Client: Which surface of the target, a FixH family protein from Poseidonibacter lekithochrous, does this antibody Fv cover?

Target: MKILTNILLVSVLGLGFAQAKDKDYSASIEGEQALKVGVNQINVSIKSKTIPVYNADVKLKVFQENNKIMTYKTKKINKEGKYVFNVNLEQKGTYNYLLSYKRMGGVIHRVRGDWEVR

Starting Fv: VH: EVQLVESGGGLVQPGGSLRLSCAASGFTFSSYGMSWVRQAPGKGLEWVSLIRRSGGSTYYADSVKGRFTISRDNSKNTLYLQMNSLRAEDTAVYYCARGTSSPFDNFFGVWGQGTLVTVSS VL: DIQMTQSPSSLSASVGDRVTITCQASQDIDDDLNWYQQKPGKAPKLLIYDYENLATGVPSRFSGSGSGTDFTFTISSLQPEDIATYYCQQKDDHLWTFGQGTKVEIK

This is the structural model for those sequences.
């Protein structure tokens, strides 16, 4: 007696890191209200629409005119769902920042802004 | 429309000097880093120098350091390259290239047509 | 110094072929790698910035990938207008370096 098994074969094309269409991504940054000379904790929350993104490569570049670009990287998210950076701001004044993030196989997303350290 | 137009190229003897200019139009020149990139005949692209938008920070390839000086006059929307102690290997088309308005971006999105410098020994 | 090595230095392919060019940095450059196209007699044109992002108006047949020291530029279906020399370019804090270029021709 043969058992007839109907297996629905879902064909998954192994395209590796194919470039899919962009999703709506957003990032929010905390710790900007109380920036001081010295080490500052900056927390970043990343979402695809409303869904938190947990395993992104996250990079933060910080620049002040006539100084070297400072680069911070993390893949680690804390228990509050935030990527945490300890940013050393050695002088008062205006800093430019570039936040970059992506998931494996995804496109890189960038957020630009300025910080004022008083 | 955004344009970069180089001028000042020509024939010069080894050991001589030459000053290149790049006239910019169609954008806020003072908001962008600017660069010189050269290409020897039949050869690849070689970065030469970059100046940040404030003019306070300048960078040079080792091959030209100490001989070339990049500068800018934001009131005239003009980038300059002063080339001293010229050598035969400096023979190239020199391109003016616009960087970005941010110190973090490292690409050149707008290029001029180039001006030829020939250093004949 | 960071040195950029492109491979191959030249190639010939047919219209519709997939073309792949590699660029290897002598040390880790993060994602700070760009790709340019230069057609004969013309100034270079930016195609891809930060290793994978298409510049405005660039056709989707162009793509970039890679990380660290090894980067790849791909034309998924070669077109006659893609005859050009292609350059990778990286930035360290103090140096902007181009690869030696890859000349792409049609058979």
């Amino acid at each position: 007696m043969k058992i007839l098994t109907n297996i629905l074969l879902v064909s998954v094309l192994g395209l590796g890191f194919a470039q899919a269409k962009d999703k709506d991504y957003s990032a929010s940054i905390e710790g900007e209200q109380a920036l001081k000379v010295g080490v500052n904790q900056i927390n970043v929350s990343i979402k695809s629409k409303t869904i938190p993104v947990y395993n992104a490569d996250v990079k933060l570049k910080v620049f002040q005119e006539n100084n070297k670009i400072m680069t911070y990287k993390t893949k680690k998210i804390n228990k509050e769902g935030k990527y945490v950076f300890n940013v050393n701001l050695e002088q008062k004044g205006t800093y430019n920042y570039l936040l970059s993030y992506k998931r494996m196989g995804g496109v890189i997303h960038r957020v630009r802004g300025d910080w004022e350290v008083r | 429309e955004v344009q970069l137009v180089e001028s000042g190229g020509g024939l010069v003897q080894p050991g001589g000097s030459l000053r290149l200019s790049c006239a910019a139009s169609g954008f806020t020149f003072s908001s962008y880093g600017m660069s010189w990139v050269r290409q020897a005949p039949g050869k690849g692209l070689e970065w030469v120098s970059l100046i940040r938008r404030s003019g306070g920070s300048t960078y040079y390839a080792d091959s030209v350091k100490g001989r070339f000086t990049i500068s800018r006059d934001n009131s005239k929307n003009t980038l300059y390259l002063q080339m001293n102690s010229l050598r035969a290997e400096d023979t190239a088309v020199y391109y003016c290239a616009r960087g970005t308005s941010s110190p973090f971006d490292n690409f050149f999105g707008v290029w001029g047509q180039g001006t030829l410098v020939t250093v004949s020994s | 110094d960071i040195q950029m090595t492109q491979s191959p230095s030249s190639l010939s392919a047919s219209v519709g072929d997939r073309v792949t060019i590699t660029c290897q940095a002598s040390q880790d450059i993060d994602d700070d790698l760009n790709w340019y196209q230069q057609k004969p007699g013309k100034a270079p044109k930016l195609l891809i910035y930060d290793y994978e992002n298409l510049a405005t108006g660039v056709p989707s047949r162009f793509s970039g990938s890679g990380s660290g020291t090894d980067f790849t530029f791909t034309i998924s279906s070669l077109q006659p207008e893609d005859i050009a020399t292609y350059y990778c370019q990286q930035k360290d804090d103090h140096l902007w370096t181009f690869g030696q270029g890859t000349k792409v021709e049609i058979k």

Consultant: It covers a face of strands and adjoining loops, where hydrophobic side chains lie among lysines and arginines. All structures and binding effects discussed here are computed, not measured. Numbering runs sequentially along each chain, and the starting Fv is our first reference.

Client: What does heavy S57A/F104T with light D50Q do?

Consultant: Heavy S57 grazes target N66, heavy F104 rests against target K61, V62, F63, I69, N96, Y97 and L98, and light D50 forms a salt bridge with target R110. Predicted affinity is lower. No reliable binding geometry emerges, perhaps because threonine is too small to replace the ring.

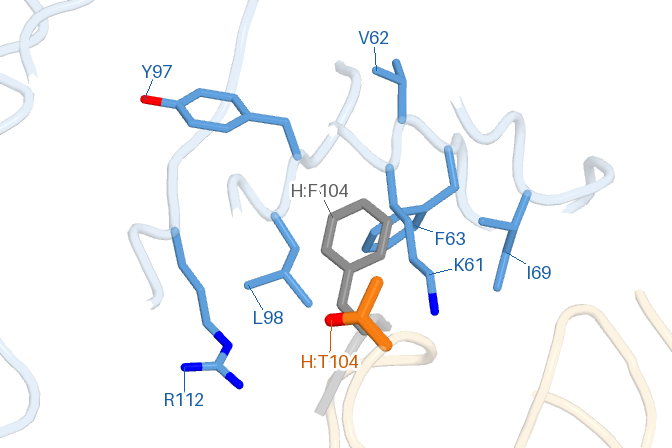
Heavy F104T near target F63, I69 and L98, with the old side chain gray, the new orange and target residues blue. Here and below, any dashes link polar atoms that lie close in one sampled model; some don't hold up in repeat predictions, and the text doesn't count them.

Client: And heavy G56R with light D50G?

Consultant: Heavy G56 brushes target N66, while light D50 pairs with target R110. The design is predicted to be neutral, so the reference stays. The Fv shifts, the arginine lies against N66, and the glycine loses contact; gain and loss may cancel.

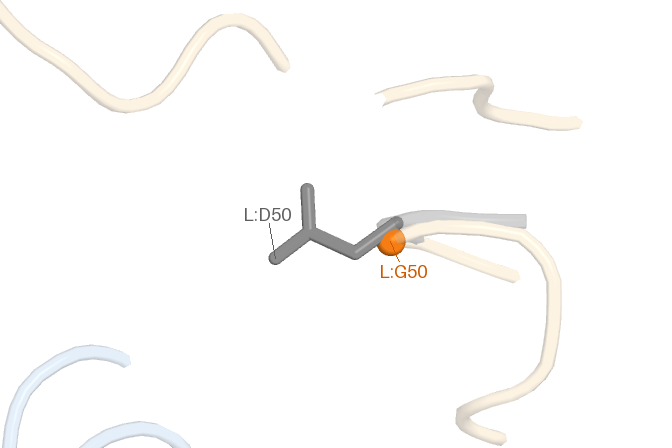
Light D50G, with the old binder overlaid on the new placement.

Client: What about heavy G33S/S57T with light D31G?

Consultant: Heavy G33 has no lasting contact, heavy S57 skims target N66, and light D31 skims target K59 and I108. The modelled interface improves, making this the reference. Heavy T57 hydrogen-bonds to the N66 backbone. As the Fv shifts, heavy S54 gains contacts with target E65 and N66, and light D28 pairs with target K102, though light D50 loses its packing against target R110. Branched threonine may hold its hydroxyl in place better, but no mutation is isolated.

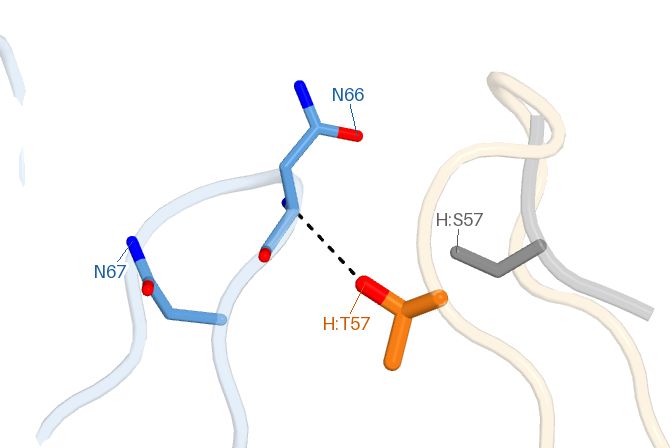
Heavy S57T beside target N66 and N67.

Client: How does heavy G56H/F104M with light D93E fare?

Consultant: Heavy G56 borders target N66, and heavy F104 covers the patch around target F63. Light D93 pairs with target K61, leans on I69 and hydrogen-bonds to T71. This design is predicted to bind much more weakly. Its placement is uncertain; flexible methionine may be a poor substitute for a flat ring.

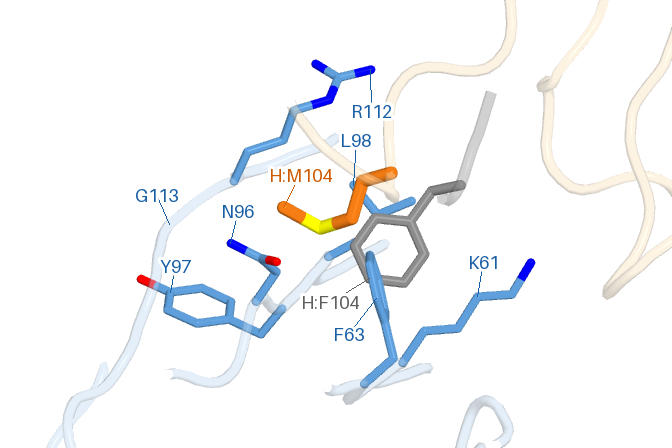
Heavy F104M near target K61, F63 and L98.

Client: What happens with heavy P103I/D105G and light N53P?

Consultant: Heavy P103 sits against target F63, heavy D105 pairs with target R112, and light N53 has no steady partner. The design underperforms in silico. With no dependable complex to inspect, I can only suspect a lost salt bridge and a looser heavy CDR3.

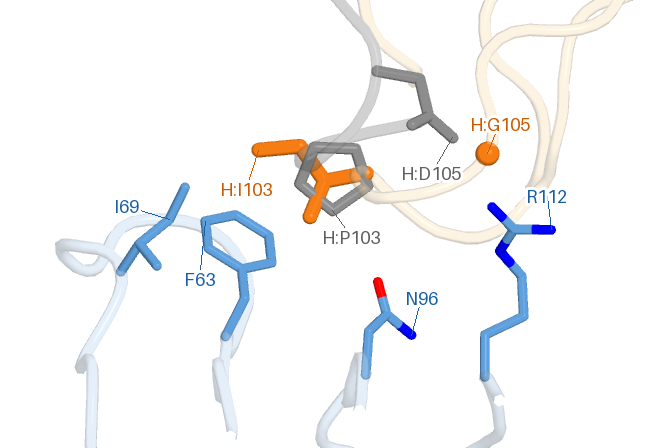
Heavy P103I/D105G with target F63, N96 and R112.

Client: And heavy P103V/F104L?

Consultant: Both original residues touch target F63, with the phenylalanine also reaching target I69 and L98. Predicted affinity is far lower. The Fv cannot be placed with confidence. Both replacements are hydrophobic, which suggests that loop or side-chain shape matters beyond greasiness.

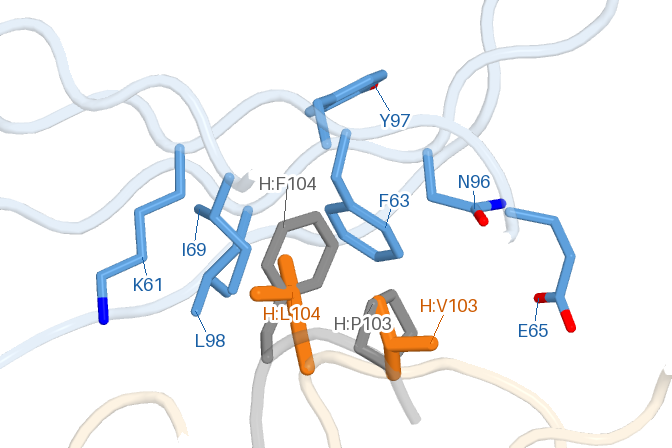
Heavy P103V/F104L near target F63, I69 and L98.

Client: Suppose we take heavy P103F/F104Q with light L54Y?

Consultant: The heavy pair covers that same patch, while light L54 makes no regular contact. The combination is predicted to be deleterious. No convincing arrangement appears, so a ring one position earlier does not seem to compensate.

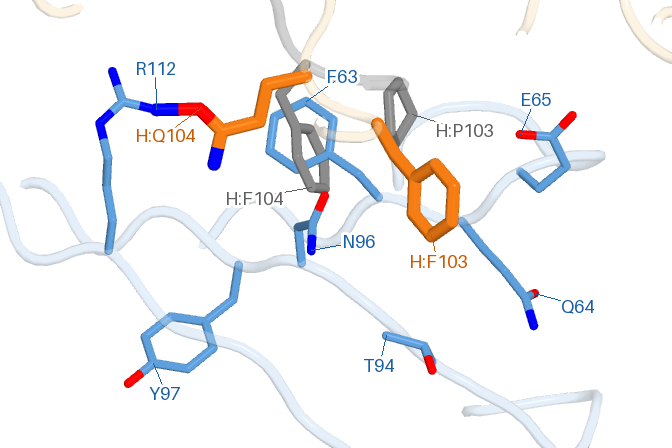
Heavy P103F/F104Q with target F63, E65 and N96.

Client: What of light K91A/D93E?

Consultant: Light K91 puts a like charge near target K61, and light D93 engages target K61, I69 and T71. Predicted affinity is about unchanged, and the reference stands. Neither new residue holds a contact, but light D92 now pairs with target K59 and K61. That, and relief from repulsion, may offset the loss.

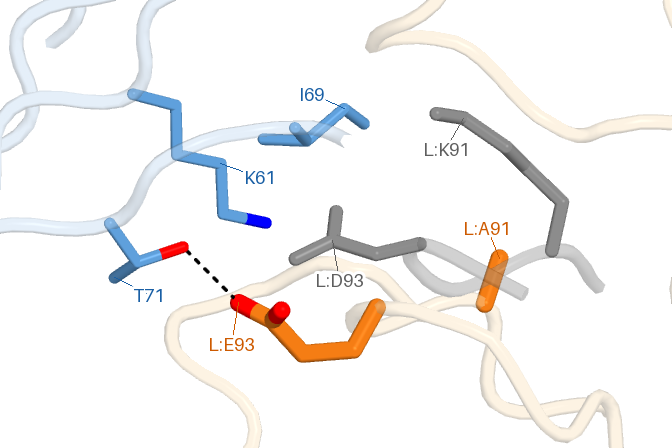
Light K91A/D93E beside target K61, I69 and T71.

Client: How about heavy R53L/N106Q?

Consultant: Heavy R53 only just reaches target E65, and heavy N106 has no stable contact. This design is predicted to bind far more tightly and becomes the reference. The new side chains touch no more than the old, but the Fv shifts and heavy R52 forms a salt bridge with E65. Heavy S54 loses its hold on E65, and light D50 its bridge to target R110. Shedding a positive charge may suit this basic surface, though the contacts do not explain so large a gain.

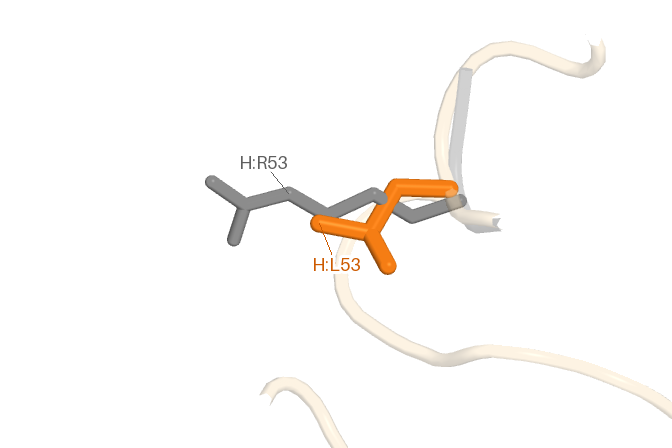
Heavy R53L, with the old binder superimposed on the new placement.

Client: What follows from heavy S54R/G56S/F104L?

Consultant: Heavy S54 lightly touches target E65 and N66, heavy G56 skirts N66, and heavy F104 occupies the hydrophobic patch. The modelled interface deteriorates sharply. No trustworthy geometry remains. Leucine again may fail to replace the ring, although the added arginine could contribute.

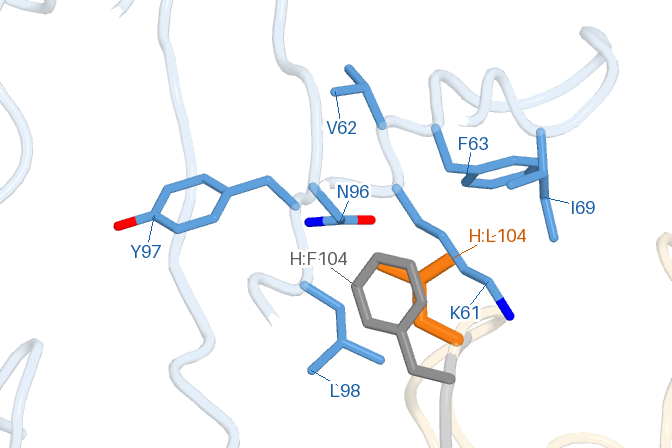
Heavy F104L among target F63, I69 and L98.

Client: And heavy L53K with light D93N?

Consultant: Heavy L53 grazes target E65; light D93 contacts target K61, I69 and T71. The pair is predicted to be strongly deleterious. Lysine still only grazes E65, and asparagine holds none of the aspartate's contacts. In the shifted complex, light D32 picks up K61, but light D30 loses its packing on target I108. Both mutations make the Fv more positive, plausibly a poor match for this face.

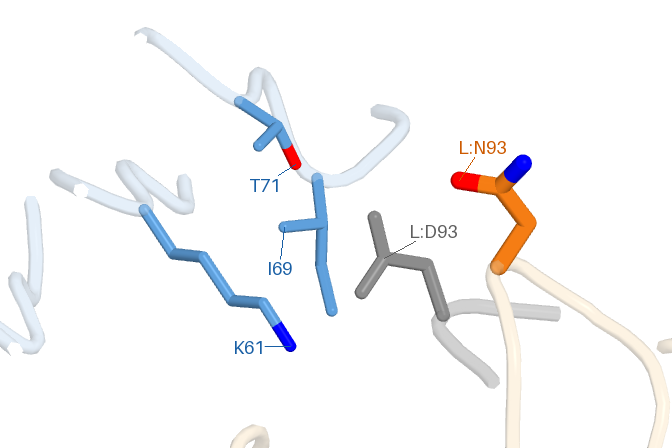
Light D93N near target K61, I69 and T71.

Client: What does light D30Q/E52Q give?

Consultant: Light D30 bridges target K59 and K102, rests on I108 and makes a backbone hydrogen bond to R110; light E52 has no steady partner. Predicted affinity is lower. The Fv moves, and light Q30 lies against K59 and I108 and keeps the backbone bond. Both salt bridges are gone, the likely cost of a neutral amide.

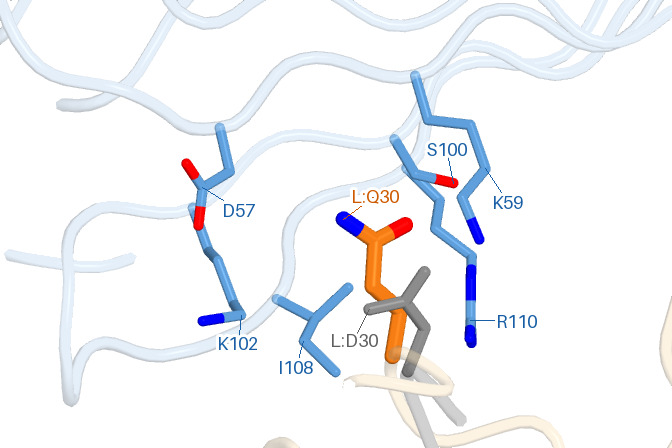
Light D30Q with target K59, K102, I108 and R110.

Client: What about heavy Y32R/S54D?

Consultant: Heavy Y32 lacks a lasting contact, and heavy S54 brushes target E65 and N66. The design performs about equally in silico, so it is not carried forward. The arginine finds no partner, and the aspartate sits near the like charge of E65, which this edge of the site seems to tolerate.

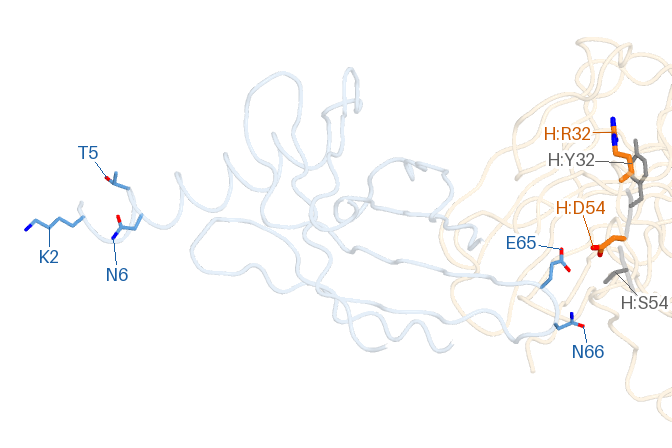
Heavy Y32R/S54D with target residues including E65 and N66.

Client: And heavy T28I with light D30S/D93W?

Consultant: Heavy T28 has no regular contact, while the two light aspartates pair with target K59, K102 and K61. The design is predicted to bind more weakly. Light S30 hydrogen-bonds to K59 and keeps the backbone bond to target R110; light W93 bonds to the backbone of target I69 and rests on T71. The shifted Fv gains hydrogen bonds elsewhere but brings light D28 near the like charge of target D57. The new bonds apparently cannot repay the lost salt bridges.

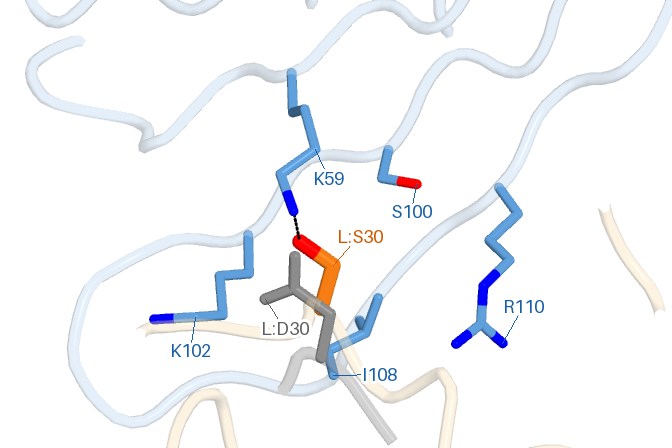
Light D30S beside target K59, K102 and R110.

Client: How does heavy S102D/F104P with light D28E do?

Consultant: Heavy S102 has no firm contact, heavy F104 lies on the target F63 patch, and light D28 pairs with target K102. It underperforms badly in silico. How it would sit is unresolved; proline removes the aromatic ring and may also distort the loop.

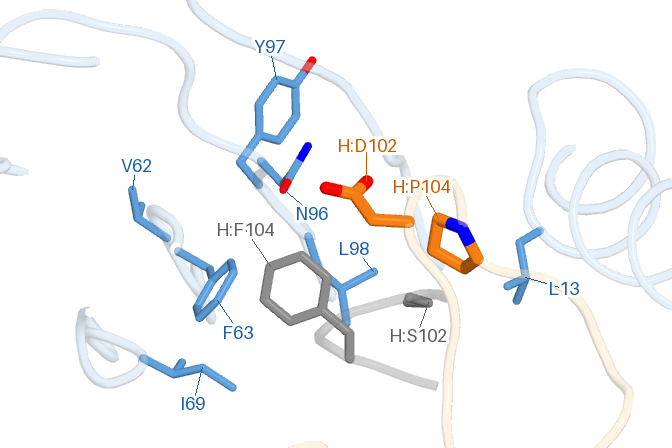
Heavy S102D/F104P, laid onto the earlier design's placement, near target F63, I69 and L98.

Client: What about light D30G/E52K?

Consultant: Light D30 engages target K59, K102, I108 and R110, whereas light E52 engages nothing steadily. The modelled interface deteriorates. Glycine merely skims I108, and lysine finds no partner. As the Fv shifts, light D32 and D50 gain salt bridges, but light D28 trades K102 for proximity to target D57, and light D93 slips off target I69. Losing the light D30 carboxylate is again a plausible cause.

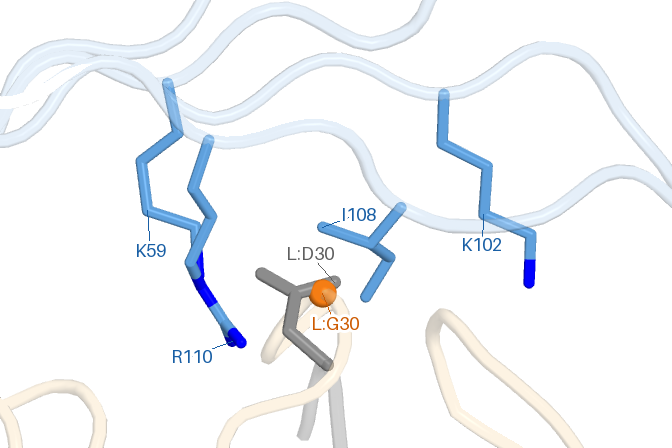
Light D30G near target K59, K102 and I108.

Client: And heavy G109S with light W96L?

Consultant: Neither original residue touches the target consistently. Predicted affinity is higher, and this becomes the reference. The replacements make no steady contact either, but the Fv shifts and light H94 settles against target I69. The effect is probably indirect, perhaps through loop positioning.

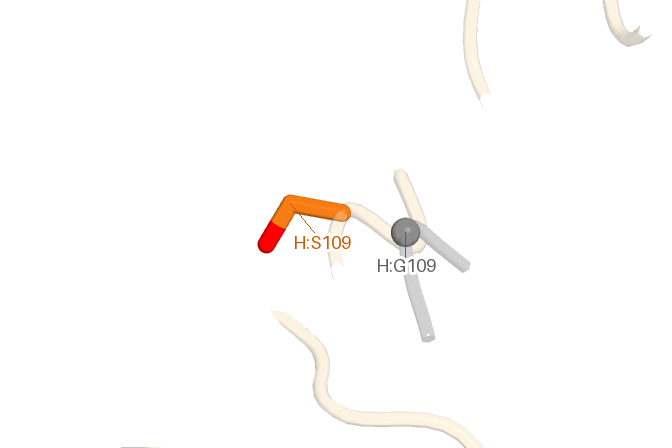
Close-up of heavy G109S.

Client: Which design is best overall?

Consultant: That one, carrying heavy G33S/R53L/S57T/N106Q/G109S and light D31G/W96L. It far outperforms the start in silico, although confidence in its modelled interface is only moderate.

Final Fv: VH: EVQLVESGGGLVQPGGSLRLSCAASGFTFSSYSMSWVRQAPGKGLEWVSLIRLSGGTTYYADSVKGRFTISRDNSKNTLYLQMNSLRAEDTAVYYCARGTSSPFDQFFSVWGQGTLVTVSS VL: DIQMTQSPSSLSASVGDRVTITCQASQDIDGDLNWYQQKPGKAPKLLIYDYENLATGVPSRFSGSGSGTDFTFTISSLQPEDIATYYCQQKDDHLLTFGQGTKVEIK

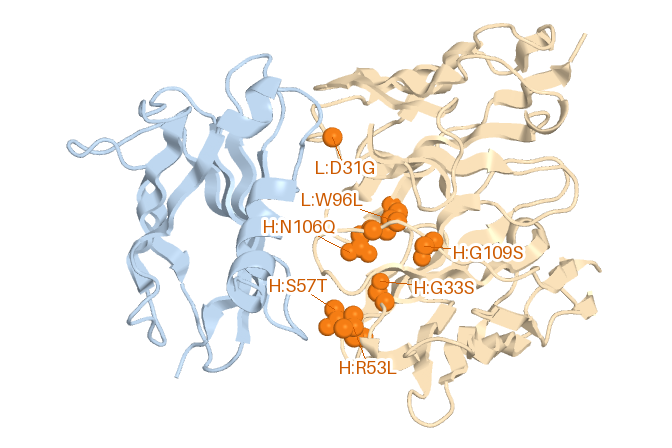
The final complex, with the target pale blue, the binder pale orange and side chains that differ from the start as orange spheres.

Client: So what does this target want from a binder?

Consultant: The predictions favor an aromatic center flanked by complementary charges. Heavy F104 covers target F63, I69 and L98, with heavy P103 alongside. Acidic side chains meet the basic surroundings: light D30 pairs with target K59 and K102, light D93 with target K61, light D28 with target K102, light D32 with target R110, and heavy D105 with target R112. At the loop edge, heavy R52 pairs with target E65, and the favored design has leucine at heavy 53 and threonine at heavy 57.

The predictions argue against replacing heavy F104 or P103, even with other hydrophobic residues, against neutralizing light D30 or D93, and against a positive charge at heavy 53. Every design combines mutations, so these preferences are inferences, best supported for the ring at heavy 104 and the acid at light 30.